The target was small nuclear ribonucleoprotein G from Conoidasida.

Target sequence: MPSVIGKAGPPADLRRFMEKRLDVHLSGGRRVVGVMRGYDTFMNVVLDNALELRGRPGSKQVERNELGMVVIRGNSILDWECLDKVRP

Starting nanobody binder, numbered sequentially along the chain: QVQLVESGGGLVQPGGSLRLSCAASGFTLSNAFMGWFRQDPGKEREFVAALLSAGGPAAYADSVKGRFTISRDNAKNTLYLQMNNPKPEDTAVYYCARQDGDISPVRPGSFDYWGQGTQVTVSS

Predicted complex (target, then binder):
């Protein structure tokens, strides 16, 4: 199966993506990649082994920060992509 | 002003149960990302559990998965930690904490409001 892309807004069925790697795109050009350990109906998520990637305006270089386990507020999420294969 | 007040600590026997409470004031609990931490004297605070807003699934430290449950009662503006099957290594001061960041590591330094702590002692 191809990667599944989710969007902020009404609740998605995040249950099928538990324990999968997500690439979460946030406001301000920020990205966080990690393994999803939890979520709620507002799309707040907990990622583990998380790596924050930041692009800056006018820069091709992406800054990388290791975050460990991290909480991401759903209202900051623009979209996300599951990097692992999931069943239909 | 934000206040967090823990209660419910005390002496518990291994295999028993204990429920900790964290009464919140100055904000609506259901809008906040909340967590429980614990600390032995002379050591750093250790993550125990975190509850996402709006009743979503919780995150737990591996050492407590399957034994502890974090929950909340929005009508009472109160966070809970249900401690089932406690072990002597769960002996610690337990702290309730609130986090405001939109990307926030579950480390003590990323939480901005803390309670005073409540002692839990698991007898041998």
């Amino acid at each position: 199966m191809p990667s599944v892309i989710g969007k902020a807004g009404p609740p998605a069925d995040l249950r099928r993506f538990m324990e999968k790697r997500l690439d979460v795109h946030l406001s301000g050009g920020r990205r966080v990649v990690g393994v999803m350990r939890g979520y709620d109906t507002f799309m707040n998520v907990v990622l583990d082994n998380a790596l924050e990637l930041r692009g800056r305006p006018g820069s091709k270089q992406v800054e990388r920060n290791e975050l460990g386990m991290v909480v991401i507020r759903g209202n900051s999420i623009l979209d996300w992509e599951c990097l692992d294969k999931v069943r239909p | 002003q934000v206040q967090l007040v823990e209660s419910g600590g005390g002496l518990v026997q291994p295999g028993g149960s204990l429920r900790l409470s964290c009464a919140a004031s100055g904000f609506t609990l259901s809008n906040a990302f909340m967590g429980w931490f614990r600390q032995d004297p002379g050591k750093e605070r250790e993550f125990v559990a975190a509850l996402l807003s709006a009743g979503g699934p919780a995150a737990y430290a591996d050492s407590v998965k399957g034994r502890f449950t974090i929950s909340r009662d929005n009508a009472k503006n109160t966070l809970y930690l249900q401690m089932n099957n406690p072990k002597p290594e769960d002996t610690a001061v337990y702290y309730c904490a609130r986090q405001d960041g939109d990307i926030s590591p579950v480390r003590p330094g990323s939480f901005d409001y803390w309670g005073q702590g409540t002692q839990v002692t698991v007898s041998s």

All structures were computer models, and the binding outcomes were predicted from them rather than measured.

The first variant carried p.Ile103Val in the binder's CDR3, where isoleucine had rested against target Leu26, Arg30 and Val32. Computed binding went up, and this variant became the current lead. The valine touched target Ile72 instead. A slightly shorter side chain that was still branched and hydrophobic may have settled more easily among these strands.

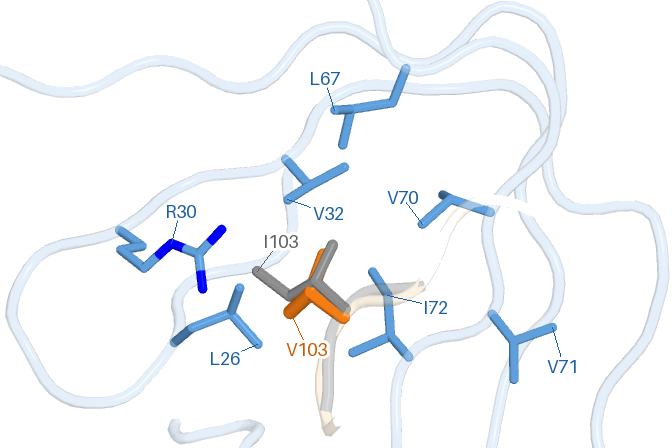
The p.Ile103Val site, with the old side chain gray, the new one orange and target residues blue, including Leu26, Arg30, Val32 and Ile72. Here and below, any dashes link polar atoms that lie close in one sampled model; some don't hold up in repeat predictions, and the text doesn't count them.

In CDR2, p.Ala54Ile enlarged an alanine that had no consistent target contact in the current lead. The edit was predicted to destabilize the complex and was dropped. No reliable binding geometry emerged, so contacts could not explain the result.

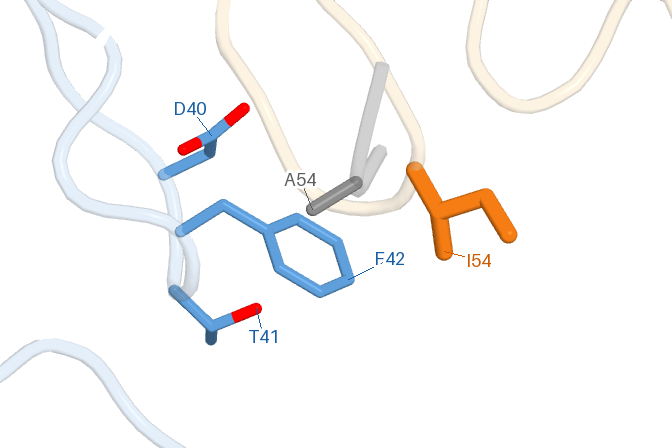
The p.Ala54Ile edit beside target Asp40, Thr41 and Phe42.

The edit p.Pro105Val replaced a CDR3 proline that lay against target Leu67 and Val70. Computed binding went down, and proline stayed. The variant could not be placed on the target with confidence. Proline restricts the backbone, so its ring may have held a loop shape that valine could not maintain.

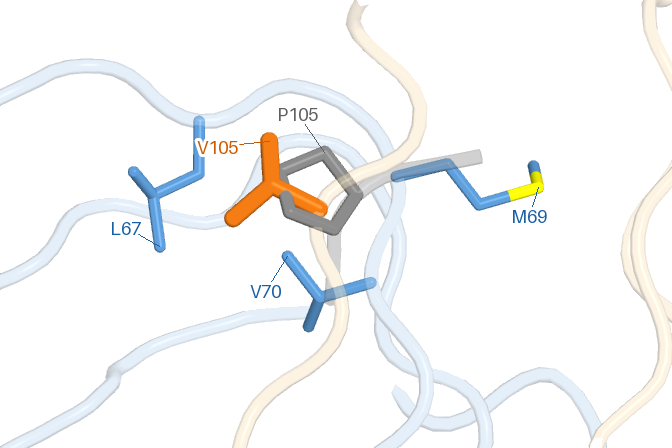
The p.Pro105Val edit with target Leu67, Met69 and Val70.

Next, p.Val103Ser put a small polar residue in place of the CDR3 valine that touched target Ile72. This was predicted to destabilize the complex, so valine was retained. Serine found no lasting partner, and the binder shifted. Its Phe33 reached target Asn44 and its Ala59 reached target Arg37 and Val46, but its Asp102 lost a backbone hydrogen bond with target Arg73 and its hold on target Ser76. A hydrophobic residue at 103 probably helped keep the neighboring loop seated.

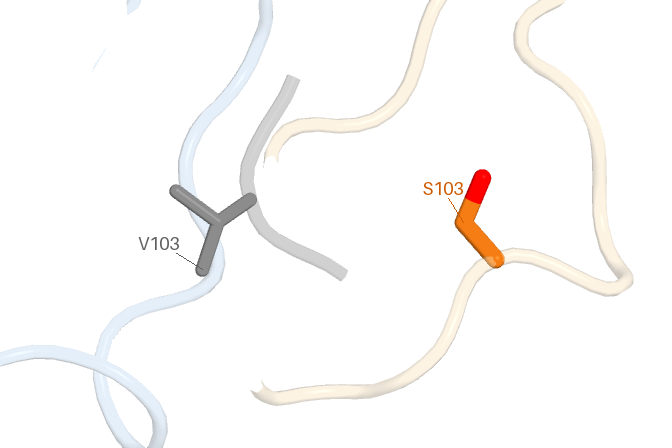
The p.Val103Ser site, with the old binder overlaid on the new pose and no target residue near enough to draw.

With p.Asp100Tyr, an aromatic ring replaced a CDR3 aspartate that only grazed target Arg73. Computed binding rose, and the edit joined Val103 in the current lead. Tyrosine made no persistent target contact, and binder Arg107 stopped leaning on target Leu67. The contacts did not account for the gain.

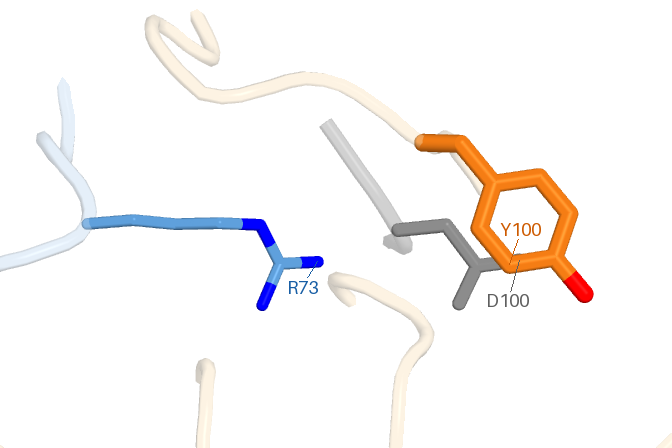
The p.Asp100Tyr edit and target Arg73.

Binder Val106 in CDR3 lay against target Met69 and shared a backbone hydrogen bond with it, and p.Val106Ile lengthened this side chain by a carbon. The edit was predicted to destabilize the complex greatly and was discarded. Isoleucine kept the Met69 interactions and also reached target Val70 and Val71. Elsewhere, binder Phe33 gained contacts, binder Leu52 traded target Arg73 for Tyr39, and binder Pro57 came away from target Asn44 and Val46. The extra bulk seemed to add local packing at the expense of the CDR2 fit.

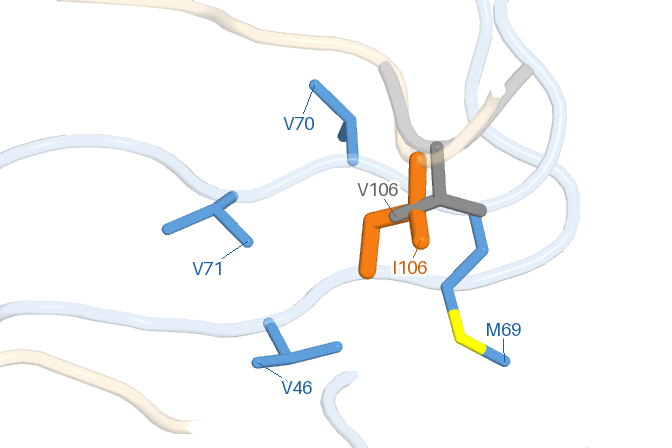
The p.Val106Ile edit among target Val46, Met69, Val70 and Val71.

The edit p.Gly101Glu gave an acidic side chain to a CDR3 glycine whose backbone hydrogen-bonded to target Arg73. Computed binding fell sharply, leaving the current lead in place. The backbone bond survived and binder Val103 gained packing against target Ile72, so the contacts offered no clear cause. The loop may have needed glycine's flexibility, or tolerated another negative charge poorly.

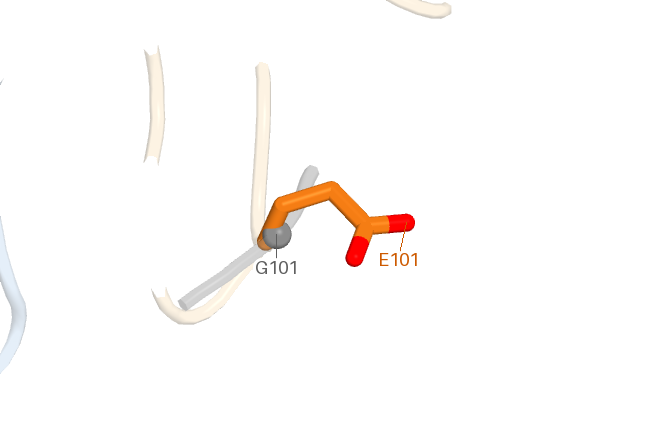
The p.Gly101Glu site, with no target residue within drawing distance.

At CDR3 position 104, p.Ser104Tyr replaced a serine that was hydrogen-bonded, backbone to backbone, with target Val71. The edit was predicted to stabilize the complex and was carried forward with Tyr100 and Val103. Tyrosine preserved that bond, lay against target Val71 and Arg73, and hydrogen-bonded to Arg73. The backbones of binder Asn31 and Gly101 gave up their own bonds to that arginine. A polar side chain with more reach than serine apparently made the exchange worthwhile.

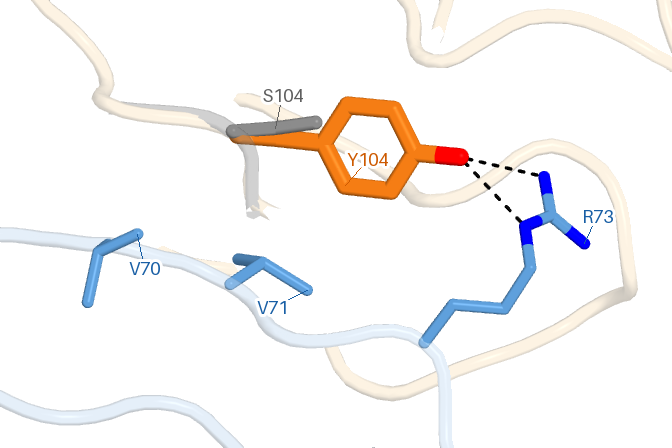
The p.Ser104Tyr edit with target Val70, Val71 and Arg73.

In CDR1, p.Asn31Thr changed an asparagine that now only brushed target Arg73. Computed binding dropped steeply, and asparagine was kept. The modeled complex was too uncertain to read contacts from. Threonine branches close to the backbone and might have altered the shape of CDR1.

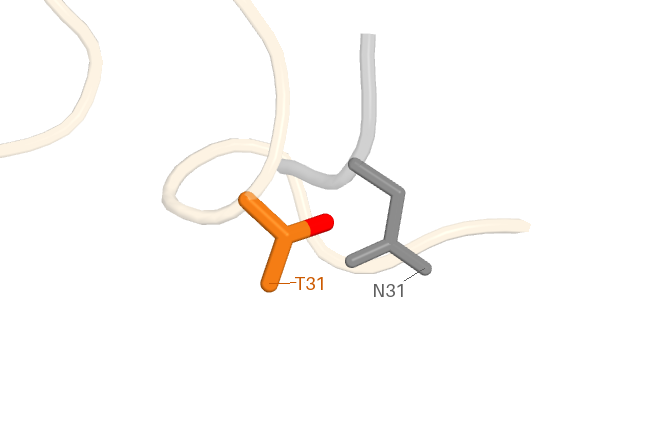
The p.Asn31Thr site, where no target residue was close enough to show.

The edit p.Val106Ile was then made with Tyr104 present, at the CDR3 valine that still held target Met69 through packing and a backbone bond. It was again predicted to destabilize the complex severely and was set aside. This time no dependable pose was found. The same result in both backgrounds suggested that the position had little spare room.

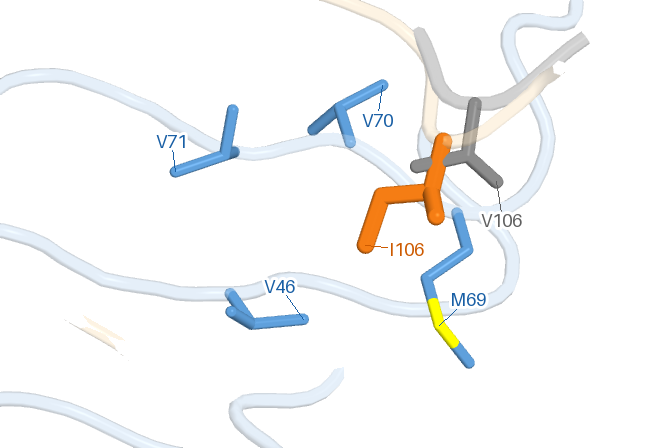
The p.Val106Ile edit in the Tyr104 background, with target Val46, Met69, Val70 and Val71.

Binder Ala59 in CDR2 also touched target Met69, and p.Ala59Val swapped its methyl for a branched group. A large fall in computed binding followed, so alanine remained. The binder's placement was uncertain, but crowding near Met69 was a plausible cause.

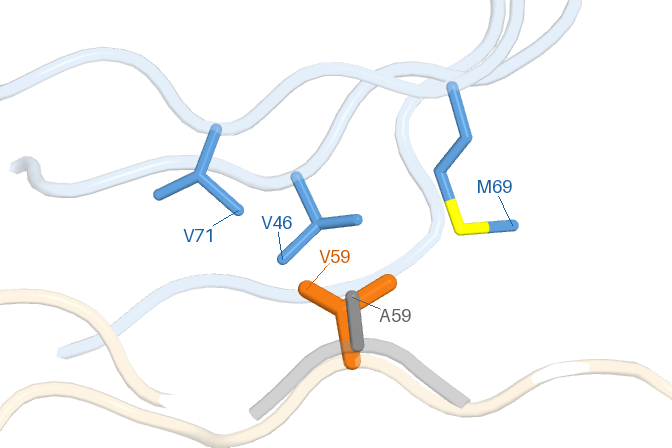
The p.Ala59Val variant laid onto the earlier pose, with target Val46, Met69 and Val71.

With p.Val106Arg, a long, charged side chain replaced the CDR3 valine that packed and paired with target Met69. Computed binding went far down, and the current lead stood. The model gave no trustworthy arrangement of the chains. Taken with isoleucine, arginine suggested that anything larger than valine fitted poorly, and charge may have added a penalty beside the nonpolar methionine.

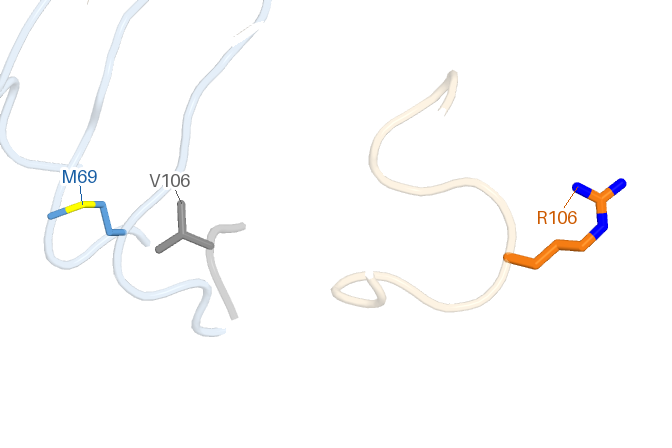
The p.Val106Arg variant superposed on the earlier pose, beside target Met69.

The edit p.Tyr104His put a smaller ring where the CDR3 tyrosine had packed against and hydrogen-bonded with target Val71 and Arg73. Computed binding was essentially unchanged, and tyrosine stayed. Histidine kept the hydrogen bonds and the Val71 packing but no longer lay against Arg73. Binder Asn31 and Gly101 regained their backbone bonds to that arginine and binder Asp102 packed against it, while binder Pro57 lost target Val45. These gains and losses probably offset one another.

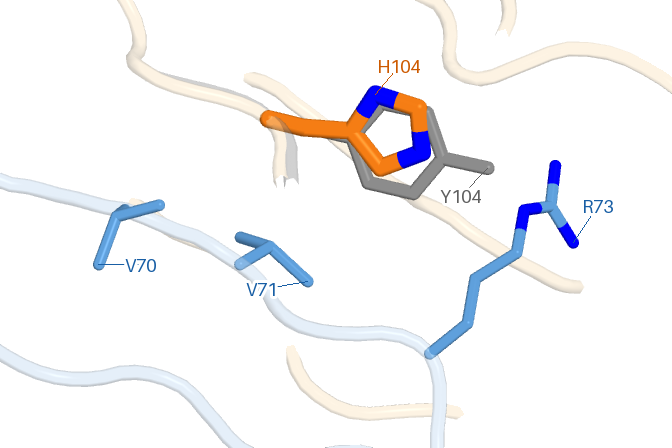
The p.Tyr104His edit near target Val70, Val71 and Arg73.

In CDR2, p.Gly56Leu added a bulky hydrophobic group to a glycine that skimmed target Asp40 and Asn44. The edit was predicted to destabilize the complex strongly and was not kept. Leucine met Asp40, but neighboring binder Pro57 lost target Asn44, Val45 and Val46. The new side chain likely pried the proline off this strand, offering only a nonpolar contact with an acidic residue in return.

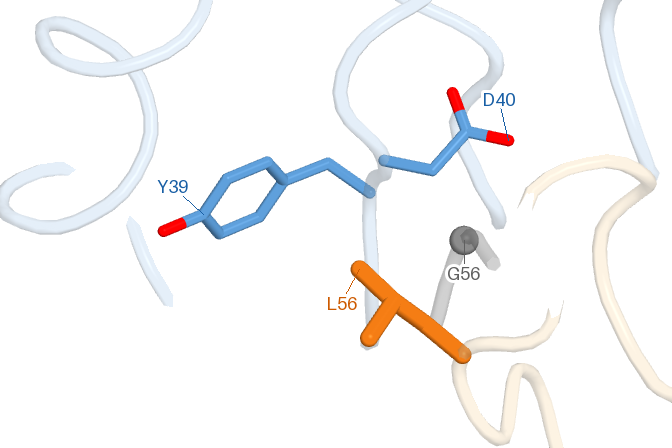
The p.Gly56Leu site with target Tyr39 and Asp40, the old binder overlaid on the new pose.

The same glycine, at the fringe of target Asp40 and Asn44, became acidic in p.Gly56Asp. Computed binding went down markedly, and glycine was retained. No convincing pose emerged. Repulsion from Asp40 was possible, although the leucine result pointed to a broader need for glycine's small size or backbone freedom.

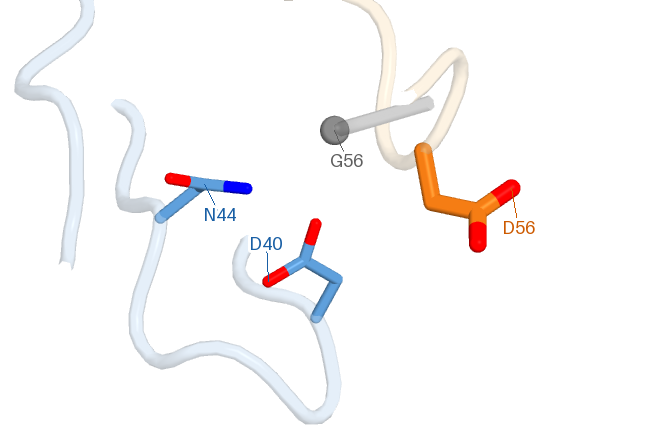
The p.Gly56Asp variant placed on the earlier pose, with target Asp40 and Asn44.

Binder Leu52 in CDR2 nestled against target Asn44, Val71 and Arg73, and p.Leu52Asn made it polar at a similar size. This was predicted to destabilize the complex substantially, so leucine stayed. Asparagine made only glancing contact with Asn44 and Val71, and binder Tyr104 lost its hydrogen bond to Arg73. Leucine's nonpolar surface may have both covered Val71 and helped position the arginine.

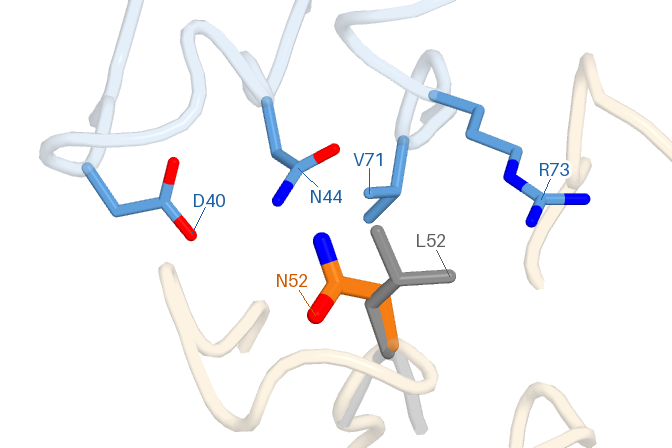
The p.Leu52Asn edit among target Asp40, Asn44, Val71 and Arg73.

The edit p.Gly101Asp placed a short acidic side chain on the CDR3 glycine, which scarcely met target Arg73 in the current lead. Computed binding fell a long way, and the edit was dropped. The pose was too uncertain to supply a reason. As with glutamate, lost flexibility or added charge next to binder Asp102 could have been responsible, and these variants could not separate the two.

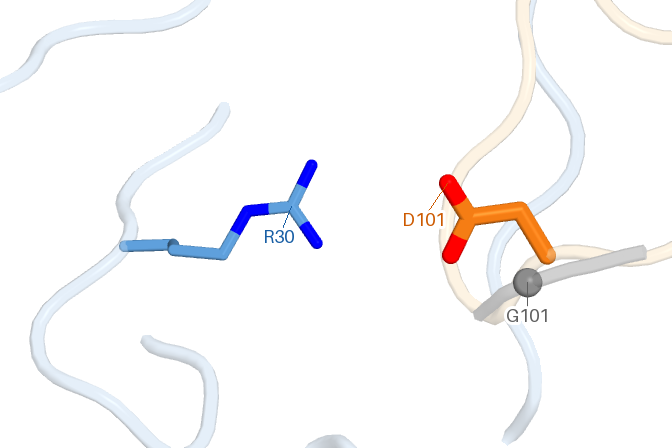
The p.Gly101Asp edit and target Arg30.

In p.Tyr104Asn, an amide replaced the CDR3 ring that lay across target Val71 and Arg73. Computed binding held about level, and the current lead kept tyrosine. Asparagine lost the packing and the Arg73 bond, but preserved the backbone pairing with Val71 and added a side-chain hydrogen bond to that residue's backbone. Binder Gly101 regained its bond to Arg73. A ring therefore seemed dispensable, since what tyrosine, histidine and asparagine shared, and serine lacked, was a side-chain hydrogen bond to the target.

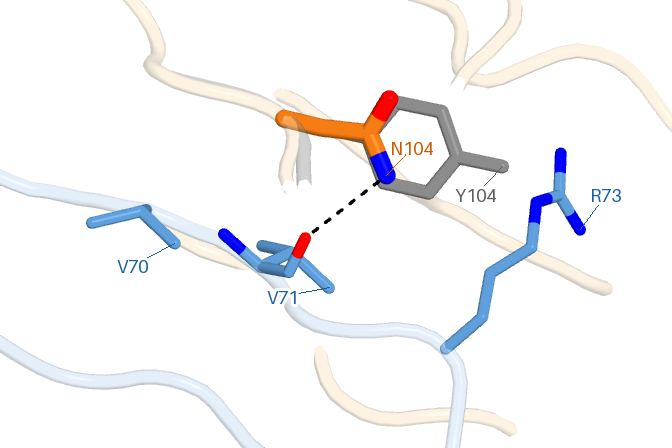
The p.Tyr104Asn edit alongside target Val70, Val71 and Arg73.

With p.Leu52Ser, a small polar residue replaced the CDR2 leucine that sat against target Asn44, Val71 and Arg73. The edit was predicted to destabilize the complex greatly and was rejected. Serine hardly reached Asn44 and Val71, binder Tyr104 lost its bond to Arg73, and binder Ala59 left target Met69. Like asparagine, it suggested that this position needed hydrophobic bulk.

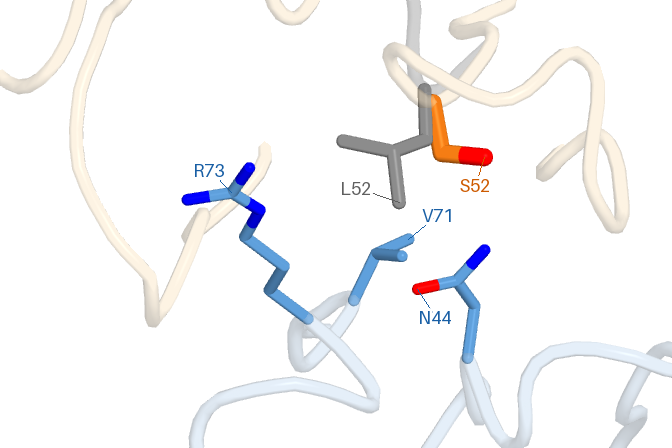
The p.Leu52Ser edit with target Asn44, Val71 and Arg73.

The best design overall combined p.Asp100Tyr, p.Ile103Val and p.Ser104Tyr. Its computed binding was far above that of the starting nanobody, and its interface was modeled with confidence.

Final sequence: QVQLVESGGGLVQPGGSLRLSCAASGFTLSNAFMGWFRQDPGKEREFVAALLSAGGPAAYADSVKGRFTISRDNAKNTLYLQMNNPKPEDTAVYYCARQYGDVYPVRPGSFDYWGQGTQVTVSS

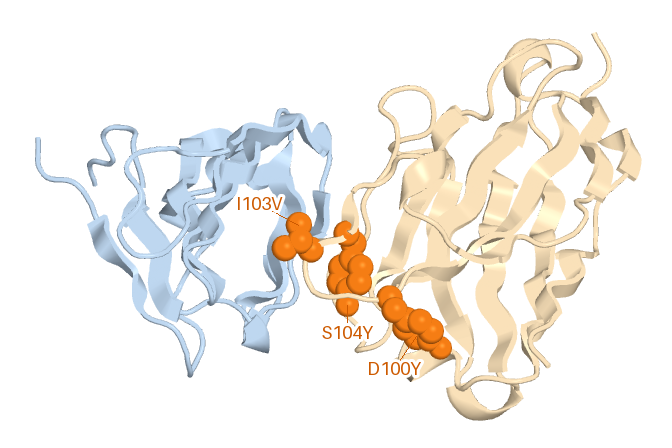
The whole final complex, with the target pale blue, the binder pale orange and the side chains that differ from the start as orange spheres.

The predictions favored a binder whose CDR3 backbone paired with the target, joining binder Asp102, Tyr104 and Val106 to target Arg73, Val71 and Met69, respectively. Binder Asp102 also formed a salt bridge with target Arg30 and a hydrogen bond to target Ser76. Around this core, binder Phe33 covered target Val71, binder Pro57 lay against target Gly38 to Asp40 and Asn44 to Val46, and binder Arg107 met target Glu66 and Leu67. Alternatives at binder positions 33, 57, 102 and 107 were not tested.

Among the edited binder positions, the models preferred hydrophobic leucine at 52, compact valines at 103 and 106, and proline at 105. At 104 they favored a side chain able to hydrogen-bond to the target, with tyrosine, histidine and asparagine about equal. Tyrosine at 100 and asparagine at 31 were preferred without a clear explanation from contacts. The predictions argued against polar replacements at 52 and 103, acidic residues at 101, and larger side chains at 54, 56, 59 and 106, even where the added bulk made new local contacts.